# A minibinder against a Cricetidae C-type lectin domain

The starting design is an 80-residue minibinder that lays its third strand along a strand of its target, C-type lectin domain family 2 member E-like from Cricetidae (possibly a single domain of that protein).

Target sequence: SEHTSNWTSSQTSCMELGAHLTHFDSLEELNFLNRLKGYSATWIGLHRKSSEHPWMWTDNTEYNNLVPIRGEGEHAYLSDSGISSGRNYIHKRWICSKPYSYALQCPVVSAC

Starting design: SEEEIIKELEKLVKELEKAIKEGKSKEEIAKIINKIIEVAQKLEEPKEIEIQSEGYLELIILLGKDGAIFIPGKFKLKSN

This is the structural model for those sequences.
């Protein structure tokens, strides 16, 4: 079957794997994600409370506007023309990412 | 050895597939995924791991240098 869901359920699904809806910090990473999505619009880990609020990643850090997000929605997704936004309830595919936690769990290697 | 690491990965993948089928808790599933990632990192080459249930692909795990990417279910990529 097809694995599509609304944004909130997509994030919950990622969290069940110990991950989060995907994050990017560079155009290189974004280009890679666009290749992975293929032809299907794909939820990513950006959301906002309204069009008057800044875009935030799922970890509550602010999006740096590396690429503009089009539309008036509160949740961001990858489209063939860039990054767009839509309402939570729309079903799309999604991608999760999980940074390797060994650096986060023990940032001072010598203390471990 | 690399062969021993691959065998351990195969064991963990089967363990994950069973846990998903049996509806184990999200905490238990996350533990198995973390073990898979930890063991797979011992291999220097990038890895793609496919998780299946009842003959259908449920999840792809792509292991990169700085983290893992999870792609839920592959389906109907082509209709022609």
């Amino acid at each position: 079957s097809e694995h599509t869901s609304n944004w909130t359920s997509s994030q919950t699904s990622c969290m069940e794997l110990g991950a989060h809806l995907t994050h990017f910090d560079s155009l290189e990473e974004l280009n890679f994600l666009n290749r992975l999505k293929g032809y299907s619009a794909t939820w990513i880990g950006l959301h906002r409370k309204s069009s008057e609020h800044p875009w935030m990643w799922t970890d509550n850090t602010e999006y740096n506007n590396l690429v503009p997000i089009r539309g008036e929605g509160e949740h961001a997704y990858l489209s063939d023309s860039g990054i767009s936004s839509g309402r939570n309830y729309i079903h799309k595919r999604w991608i999760c990412s999980k940074p390797y936690s060994y650096a986060l769990q023990c940032p001072v290697v010598s203390a471990c | 050895s690399e062969e021993e690491i691959i065998k351990e990965l195969e064991k963990l993948v089967k363990e994950l597939e069973k846990a998903i089928k049996e509806g184990k808790s999200k905490e238990e599933i996350a533990k198995i995924i973390n073990k898979i990632i930890e063991v797979a990192q011992k291999l220097e080459e990038p890895k793609e791991i496919e998780i299946q249930s009842e003959g259908y692909l449920e999840l792809i795990i792509l292991l990169g240098k700085d983290g893992a990417i999870f792609i839920p279910g592959k389906f109907k990529l082509k209709s022609n």

Backbone hydrogen bonds pair the binder's D66, A68 and F70 with the target's Y100, K98 and C96, respectively. Around this seam, the binder's L62, I69 and I71 cover target L36, while its second helix lies across target E16, L17, K98 and Y100. All structures and outcomes here are computed predictions, untested by experiment. Each variant is made from the best design so far, the incumbent, and compared with it.

## The pairing strand and its flanking loops

The first variant substitutes A to Q at position 68, where the alanine pairs through its backbone with target K98. It is strongly disfavored by the calculation, which finds no reliable placement for the binder. Glutamine can make the same backbone bonds, so its longer side chain probably lacks room.

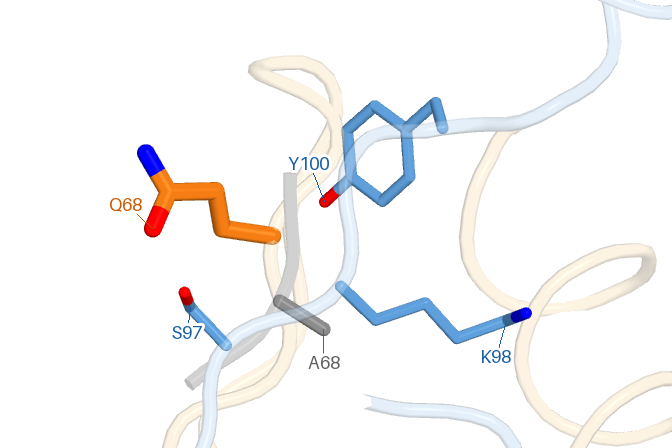
A to Q at position 68, laid onto the incumbent's pose near target S97, K98 and Y100, with the old side chain gray, the new one orange and target residues blue. In every panel, a dashed line is a polar contact in that particular model; the discussion ignores those that don't recur across predictions.

The next combines A to P at position 68 with I to V at position 71, whose isoleucine rests on target L36. The pair comes out far behind in the prediction, with no dependable pose. Proline lacks the amide hydrogen used in strand pairing and valine offers less nonpolar surface, so either could contribute.

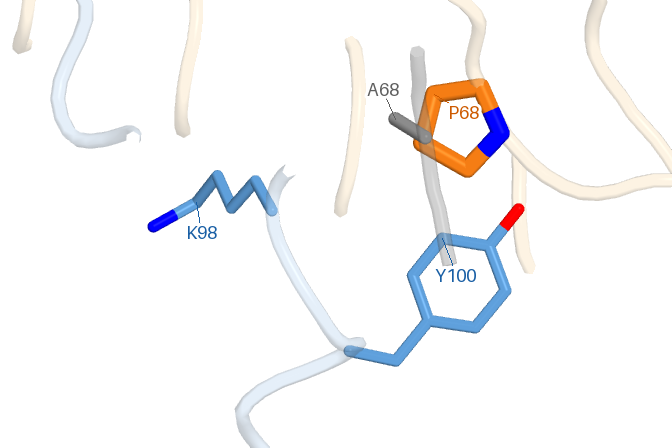
A to P at position 68, laid onto the incumbent's pose beside target K98 and Y100.

Another variant makes I to L at position 5, which has no lasting target contact, and G to R at position 67, whose backbone hydrogen-bonds to target Y100. It is predicted to bind better, and both substitutions are carried forward. R67 keeps the Y100 bond and adds a salt bridge to target E29 and a hydrogen bond to the backbone of target H23, although binder D66 now sits near the like-charged E29. L5 stays off the interface, so the arginine is the likelier cause, though it is not tested alone.

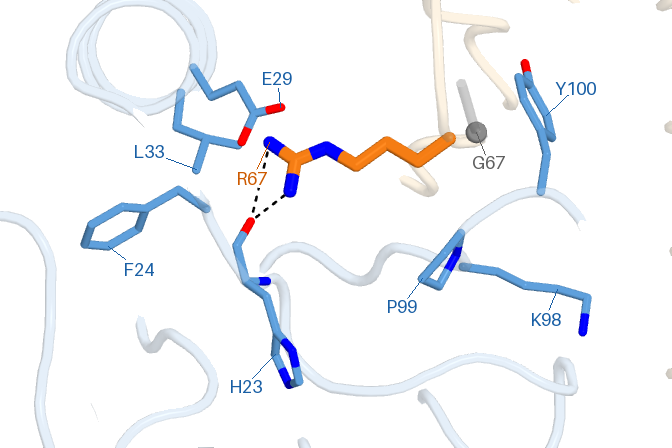
G to R at position 67, with target H23, E29 and Y100 among the residues drawn.

D to G at position 66 comes with P to V at position 72. The aspartate pairs with the backbone of target Y100, and the proline leans on target W94. Together the substitutions are expected to hurt badly, and the binding mode becomes uncertain. Both give the backbone more freedom, which may loosen the ends of the strand.

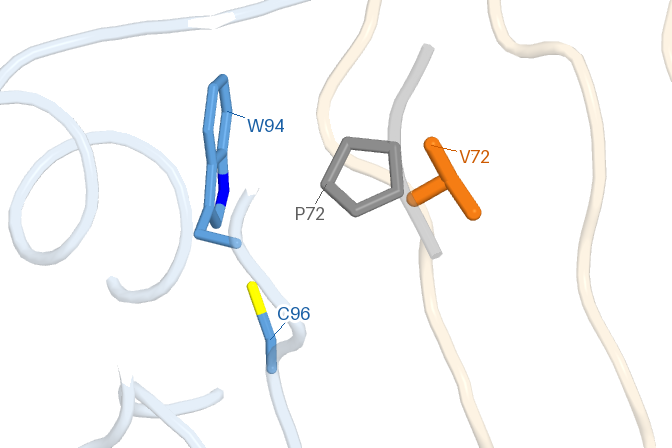
P to V at position 72, laid onto the incumbent's pose next to target W94 and C96.

R to G at position 67 removes the side chain that reaches target H23 and E29, while G to K at position 73 replaces a residue that grazes target H3. This variant is expected to be a much weaker binder and has no trustworthy pose. Losing the salt bridge is an incomplete explanation, since the starting design docks with G67. The lysine may share the responsibility.

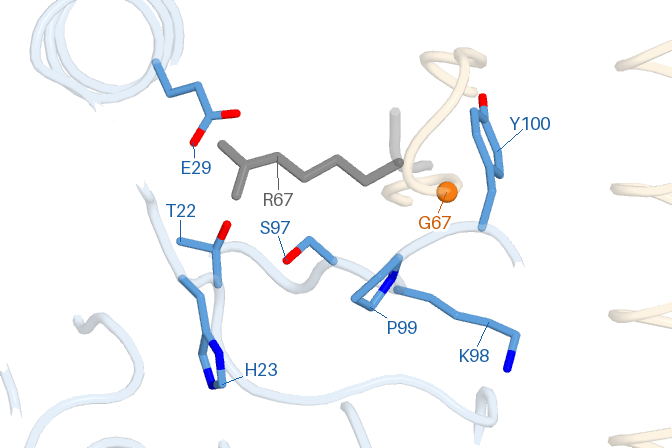
R to G at position 67, laid onto the incumbent's pose near target H23, E29 and Y100.

R to Y at position 67 replaces the same arginine with nothing else changed. The prediction puts it behind, and R67 stays. Tyrosine keeps the backbone bond to target Y100 and lies against target K98 and P99, but gives up the H23 and E29 interactions. This acidic corner seems to reward positive charge more than aromatic packing.

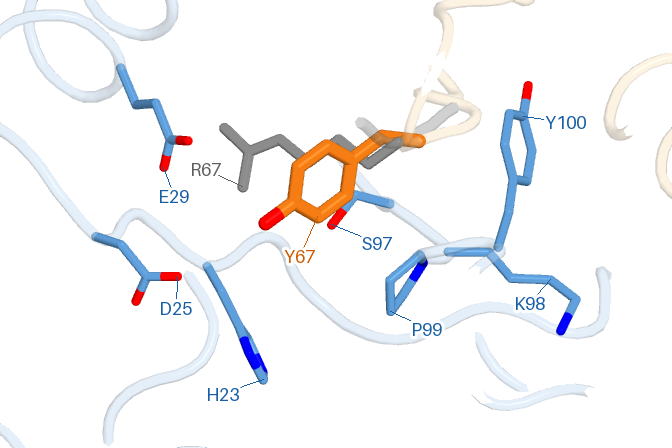
R to Y at position 67, among target H23, E29, K98 and P99.

A to M at position 68 returns to the alanine paired with target K98. It is predicted to bind far worse, with no convincing placement. A flexible nonpolar side chain fares like the polar glutamine, which points to size as the problem.

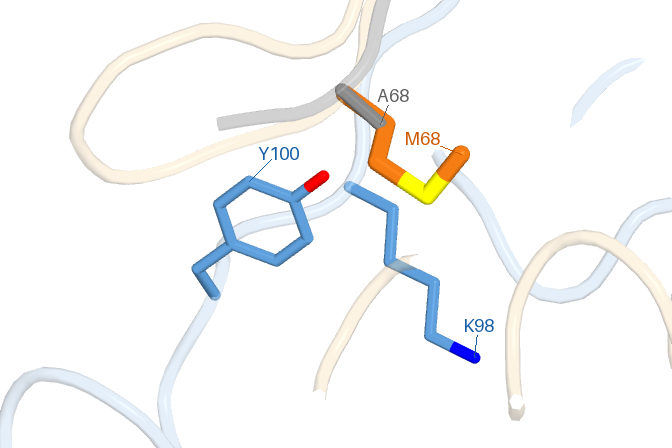
A to M at position 68, shown with target K98 and Y100.

The next variant joins A to L at position 68, F to T at position 70 and F to E at position 75. A68 pairs with target K98, F70 covers target L17, A19, C96 and S97, and F75 only brushes target R93. The calculation strongly disfavors the combination and cannot settle on a pose. Crowding at 68 and lost nonpolar surface at 70 are both plausible causes, but their effects cannot be separated from each other or from that of E75.

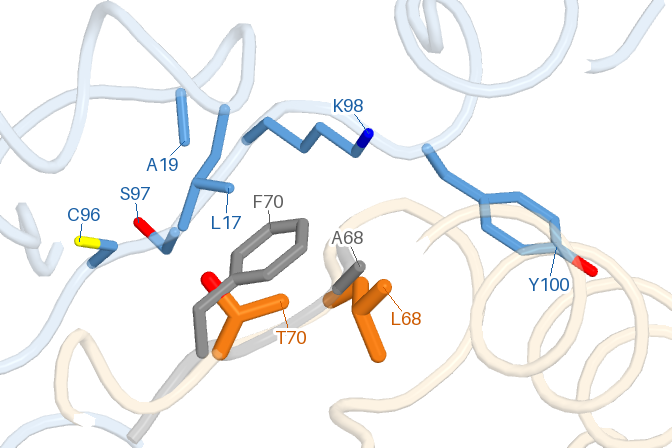
F to T at position 70 and A to L at position 68, with target L17, A19, C96 and K98.

## The target's helices and the adjoining rim

K to R at position 26 changes a residue of the binder's second helix that lies against target E16. The prediction is essentially unchanged, and the incumbent keeps its lysine. Arginine also reaches target M15, but either long, positive side chain appears to serve here.

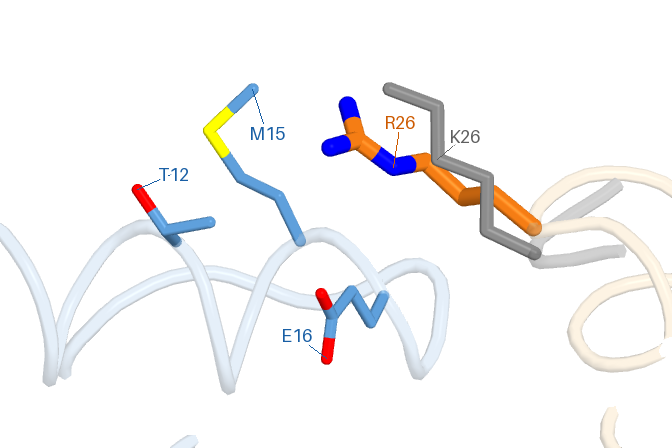
K to R at position 26, near target T12, M15 and E16.

I to Y at position 69 alters the strand residue that contacts target F32 and L36. This variant is favored by the calculation and becomes the incumbent. The tyrosine keeps those contacts and extends to target L33 and S97, probably filling the largely nonpolar patch more completely. Elsewhere, binder N34 gains a hydrogen bond to target K98, and binder R67 now rests against target H23 and hydrogen-bonds to target S97.

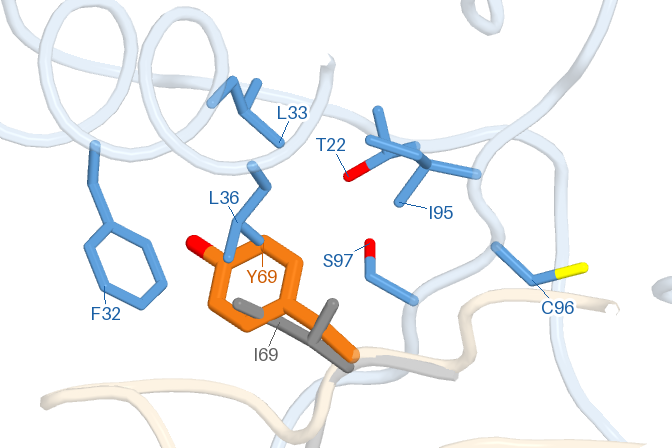
I to Y at position 69, with target F32, L33, L36 and S97.

D to K at position 66 reverses the charge of the residue that sits near target E29 and pairs with target Y100. The variant comes out about level and is not kept. The backbone pairing survives, the like-charge contact disappears, and binder R67 forms salt bridges with target D25 and E29. However, R67 loses its contacts with target S97 and P99, and binder N34 its bond to target K98, so gains and losses may cancel.

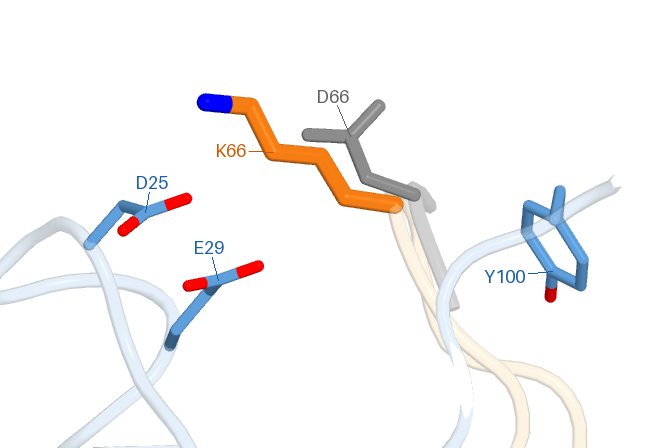
D to K at position 66, beside target D25, E29 and Y100.

F to H at position 70 replaces the ring that contacts target L17, A19, C96, S97 and K98. Predicted binding is far worse, and the model loses confidence in where the binder sits. Histidine is smaller and more polar, probably a poor match for the nonpolar surface of L17, A19 and C96.

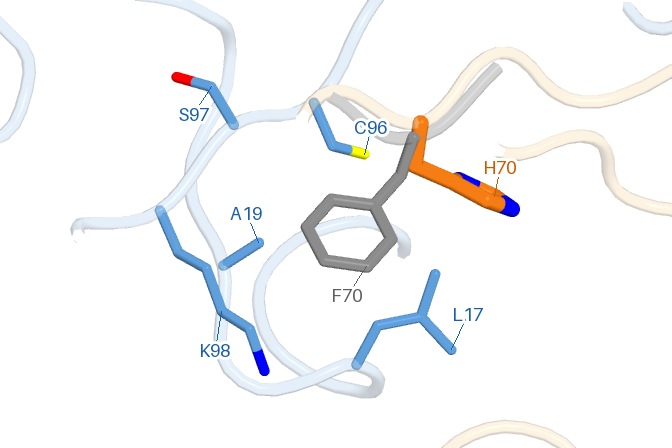
F to H at position 70, with target L17, A19, C96, S97 and K98.

A to R at position 30 lengthens a helix residue that only skims target L17 and G18. The substitution is expected to help and is carried forward. The arginine lies along target E16, L17 and G18 and hydrogen-bonds to the backbone of target M15 and E16. A target helix ends here, and its exposed carbonyl oxygens are likely good partners for a positively charged donor.

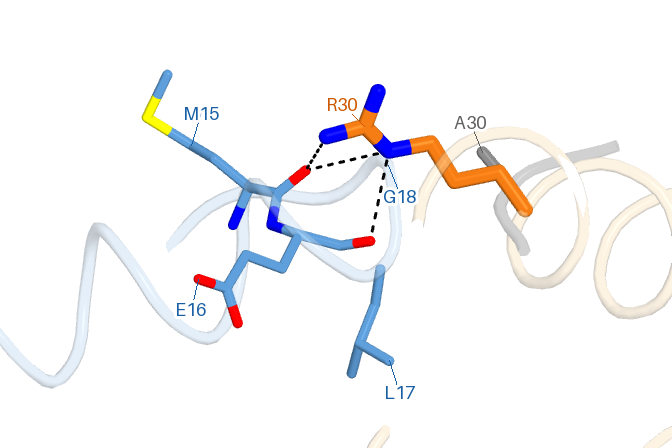
A to R at position 30, next to target M15, E16, L17 and G18.

F to Y at position 70 adds a hydroxyl to the ring seated between target L17, A19 and the C96 to K98 stretch. The variant is expected to be a weaker binder, so F70 remains. Tyrosine holds the backbone pairing with C96 and still touches L17, A19 and C96, but no longer S97 or K98. As with histidine, a polar group seems ill suited to this site, though the predicted cost is smaller.

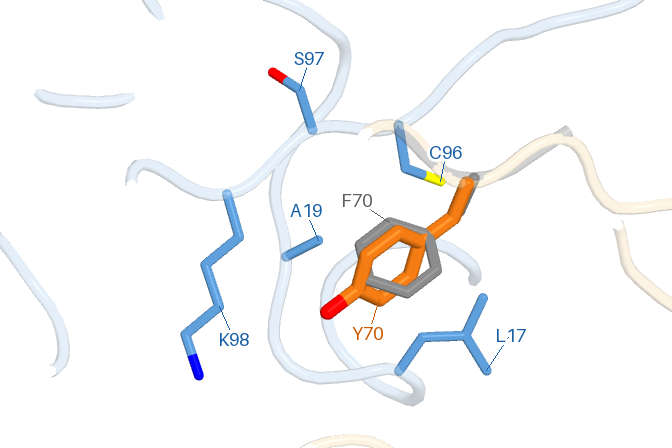
F to Y at position 70, with target L17, A19, C96, S97 and K98.

## The loops and the contacts around L17

One variant combines K to R at position 65, D to K at position 66 and G to L at position 73. K65 lightly touches target Y100, D66 pairs with Y100 close to target E29, and G73 grazes target H3. The combination comes out ahead in the prediction, and all three substitutions enter the incumbent. R65 remains marginal, and L73 only brushes target H3 and R93. K66 brings the same trade as before, with binder R67 bridging to target D25 and E29 while the hydrogen bonds to target S97 and K98 from binder R67 and N34 are lost, as is the R67 contact with target P99. Binder I37 also gains contact with K98. Since K66 alone made no difference in an earlier incumbent, no single substitution can take the credit.

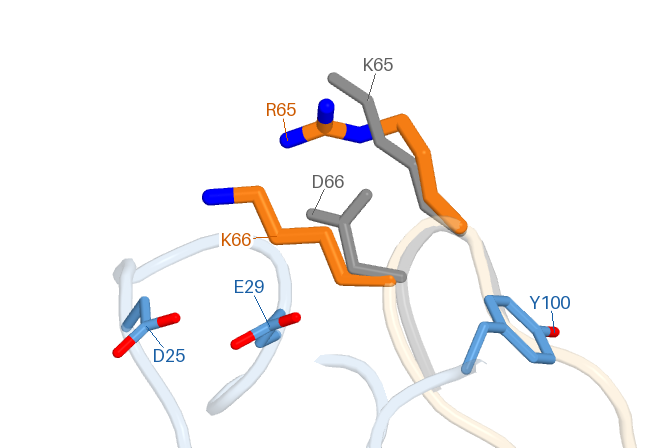
D to K at position 66 and K to R at position 65, near target D25, E29 and Y100.

I to V at position 33 shortens a side chain resting on target L17, and L to F at position 73 enlarges one at the fringe of target H3 and R93. The calculation disfavors the pair, and neither is kept. F73 stays peripheral, and binder F70 picks up contact with target S97. V33 now hardly reaches L17, and binder R30 loses its hold on target E16. Looser packing of the helix is a plausible cause, though the valine is not tested alone.

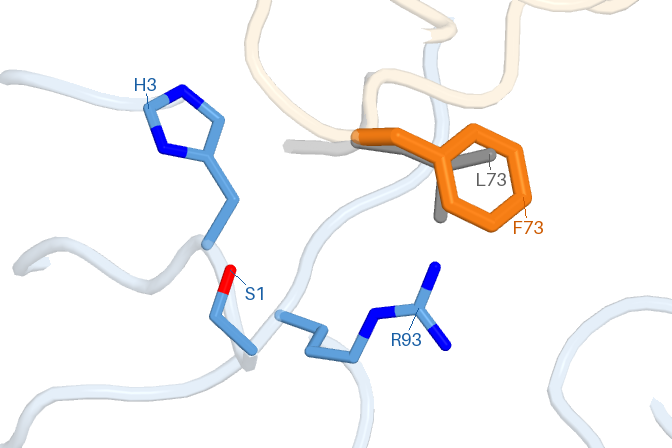
L to F at position 73, beside target S1, H3 and R93.

L to Y at position 59 changes a residue of the binder's second strand that also contacts target L17. It is predicted to bind worse and is not kept. The tyrosine still touches L17, but binder F70 loses its contact with target K98, suggesting that the larger ring disturbs the neighboring packing.

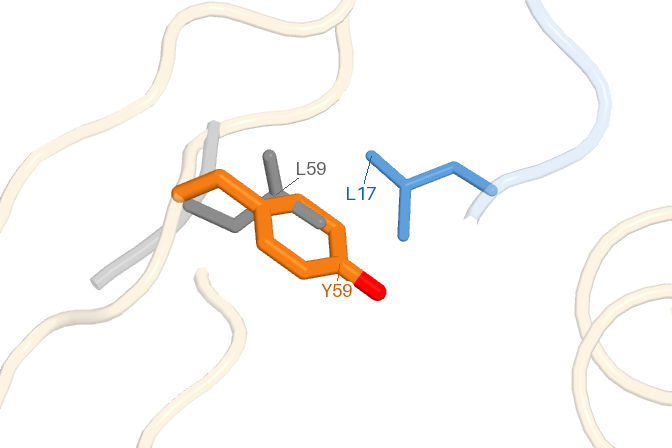
L to Y at position 59, shown with target L17.

## The assembled interface

The best design overall carries L5, R30, R65, K66, R67, Y69 and L73 in place of the starting residues. It is predicted to bind far better than the starting design, and its interface is modelled with confidence.

Final design: SEEELIKELEKLVKELEKAIKEGKSKEEIRKIINKIIEVAQKLEEPKEIEIQSEGYLELIILLGRKRAYFIPLKFKLKSN

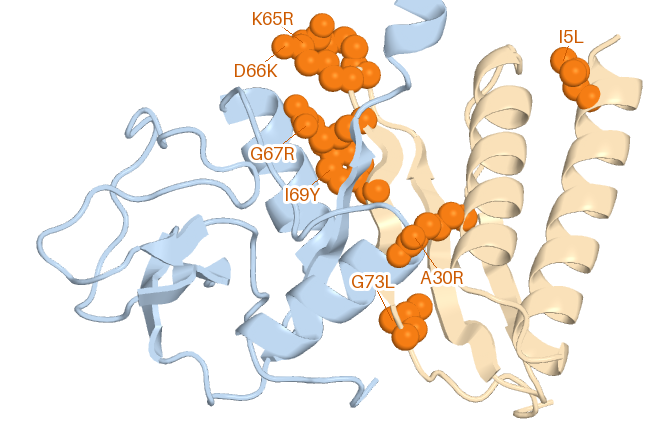
The whole final complex, with the target pale blue, the binder pale orange and the side chains that differ from the start as orange spheres.

## What the target wants

The predictions favor a binder that pairs its backbone with target C96, K98 and Y100 through positions 70, 68 and 66. Alanine is preferred at 68, where every variant with a larger residue or proline loses the pose. Position 70 is best served by phenylalanine against target L17 and A19, with nonpolar I33 and L59 also covering L17. At 69, a large aromatic such as tyrosine suits the patch formed by target F32, L33 and L36.

At the edges, the calculation favors arginine at 67 for target D25 and E29, and arginine at 30 for the backbone of target M15 and E16. Lysine and arginine do about equally well at 26, and lysine at 66 shows a predicted gain only alongside other changes.

The changes to avoid, on these predictions, are bulk at 68, polar rings at 70, and tyrosine at 59 or 67. Keeping I33, I71 and P72 is also prudent, although each is replaced only together with another substitution.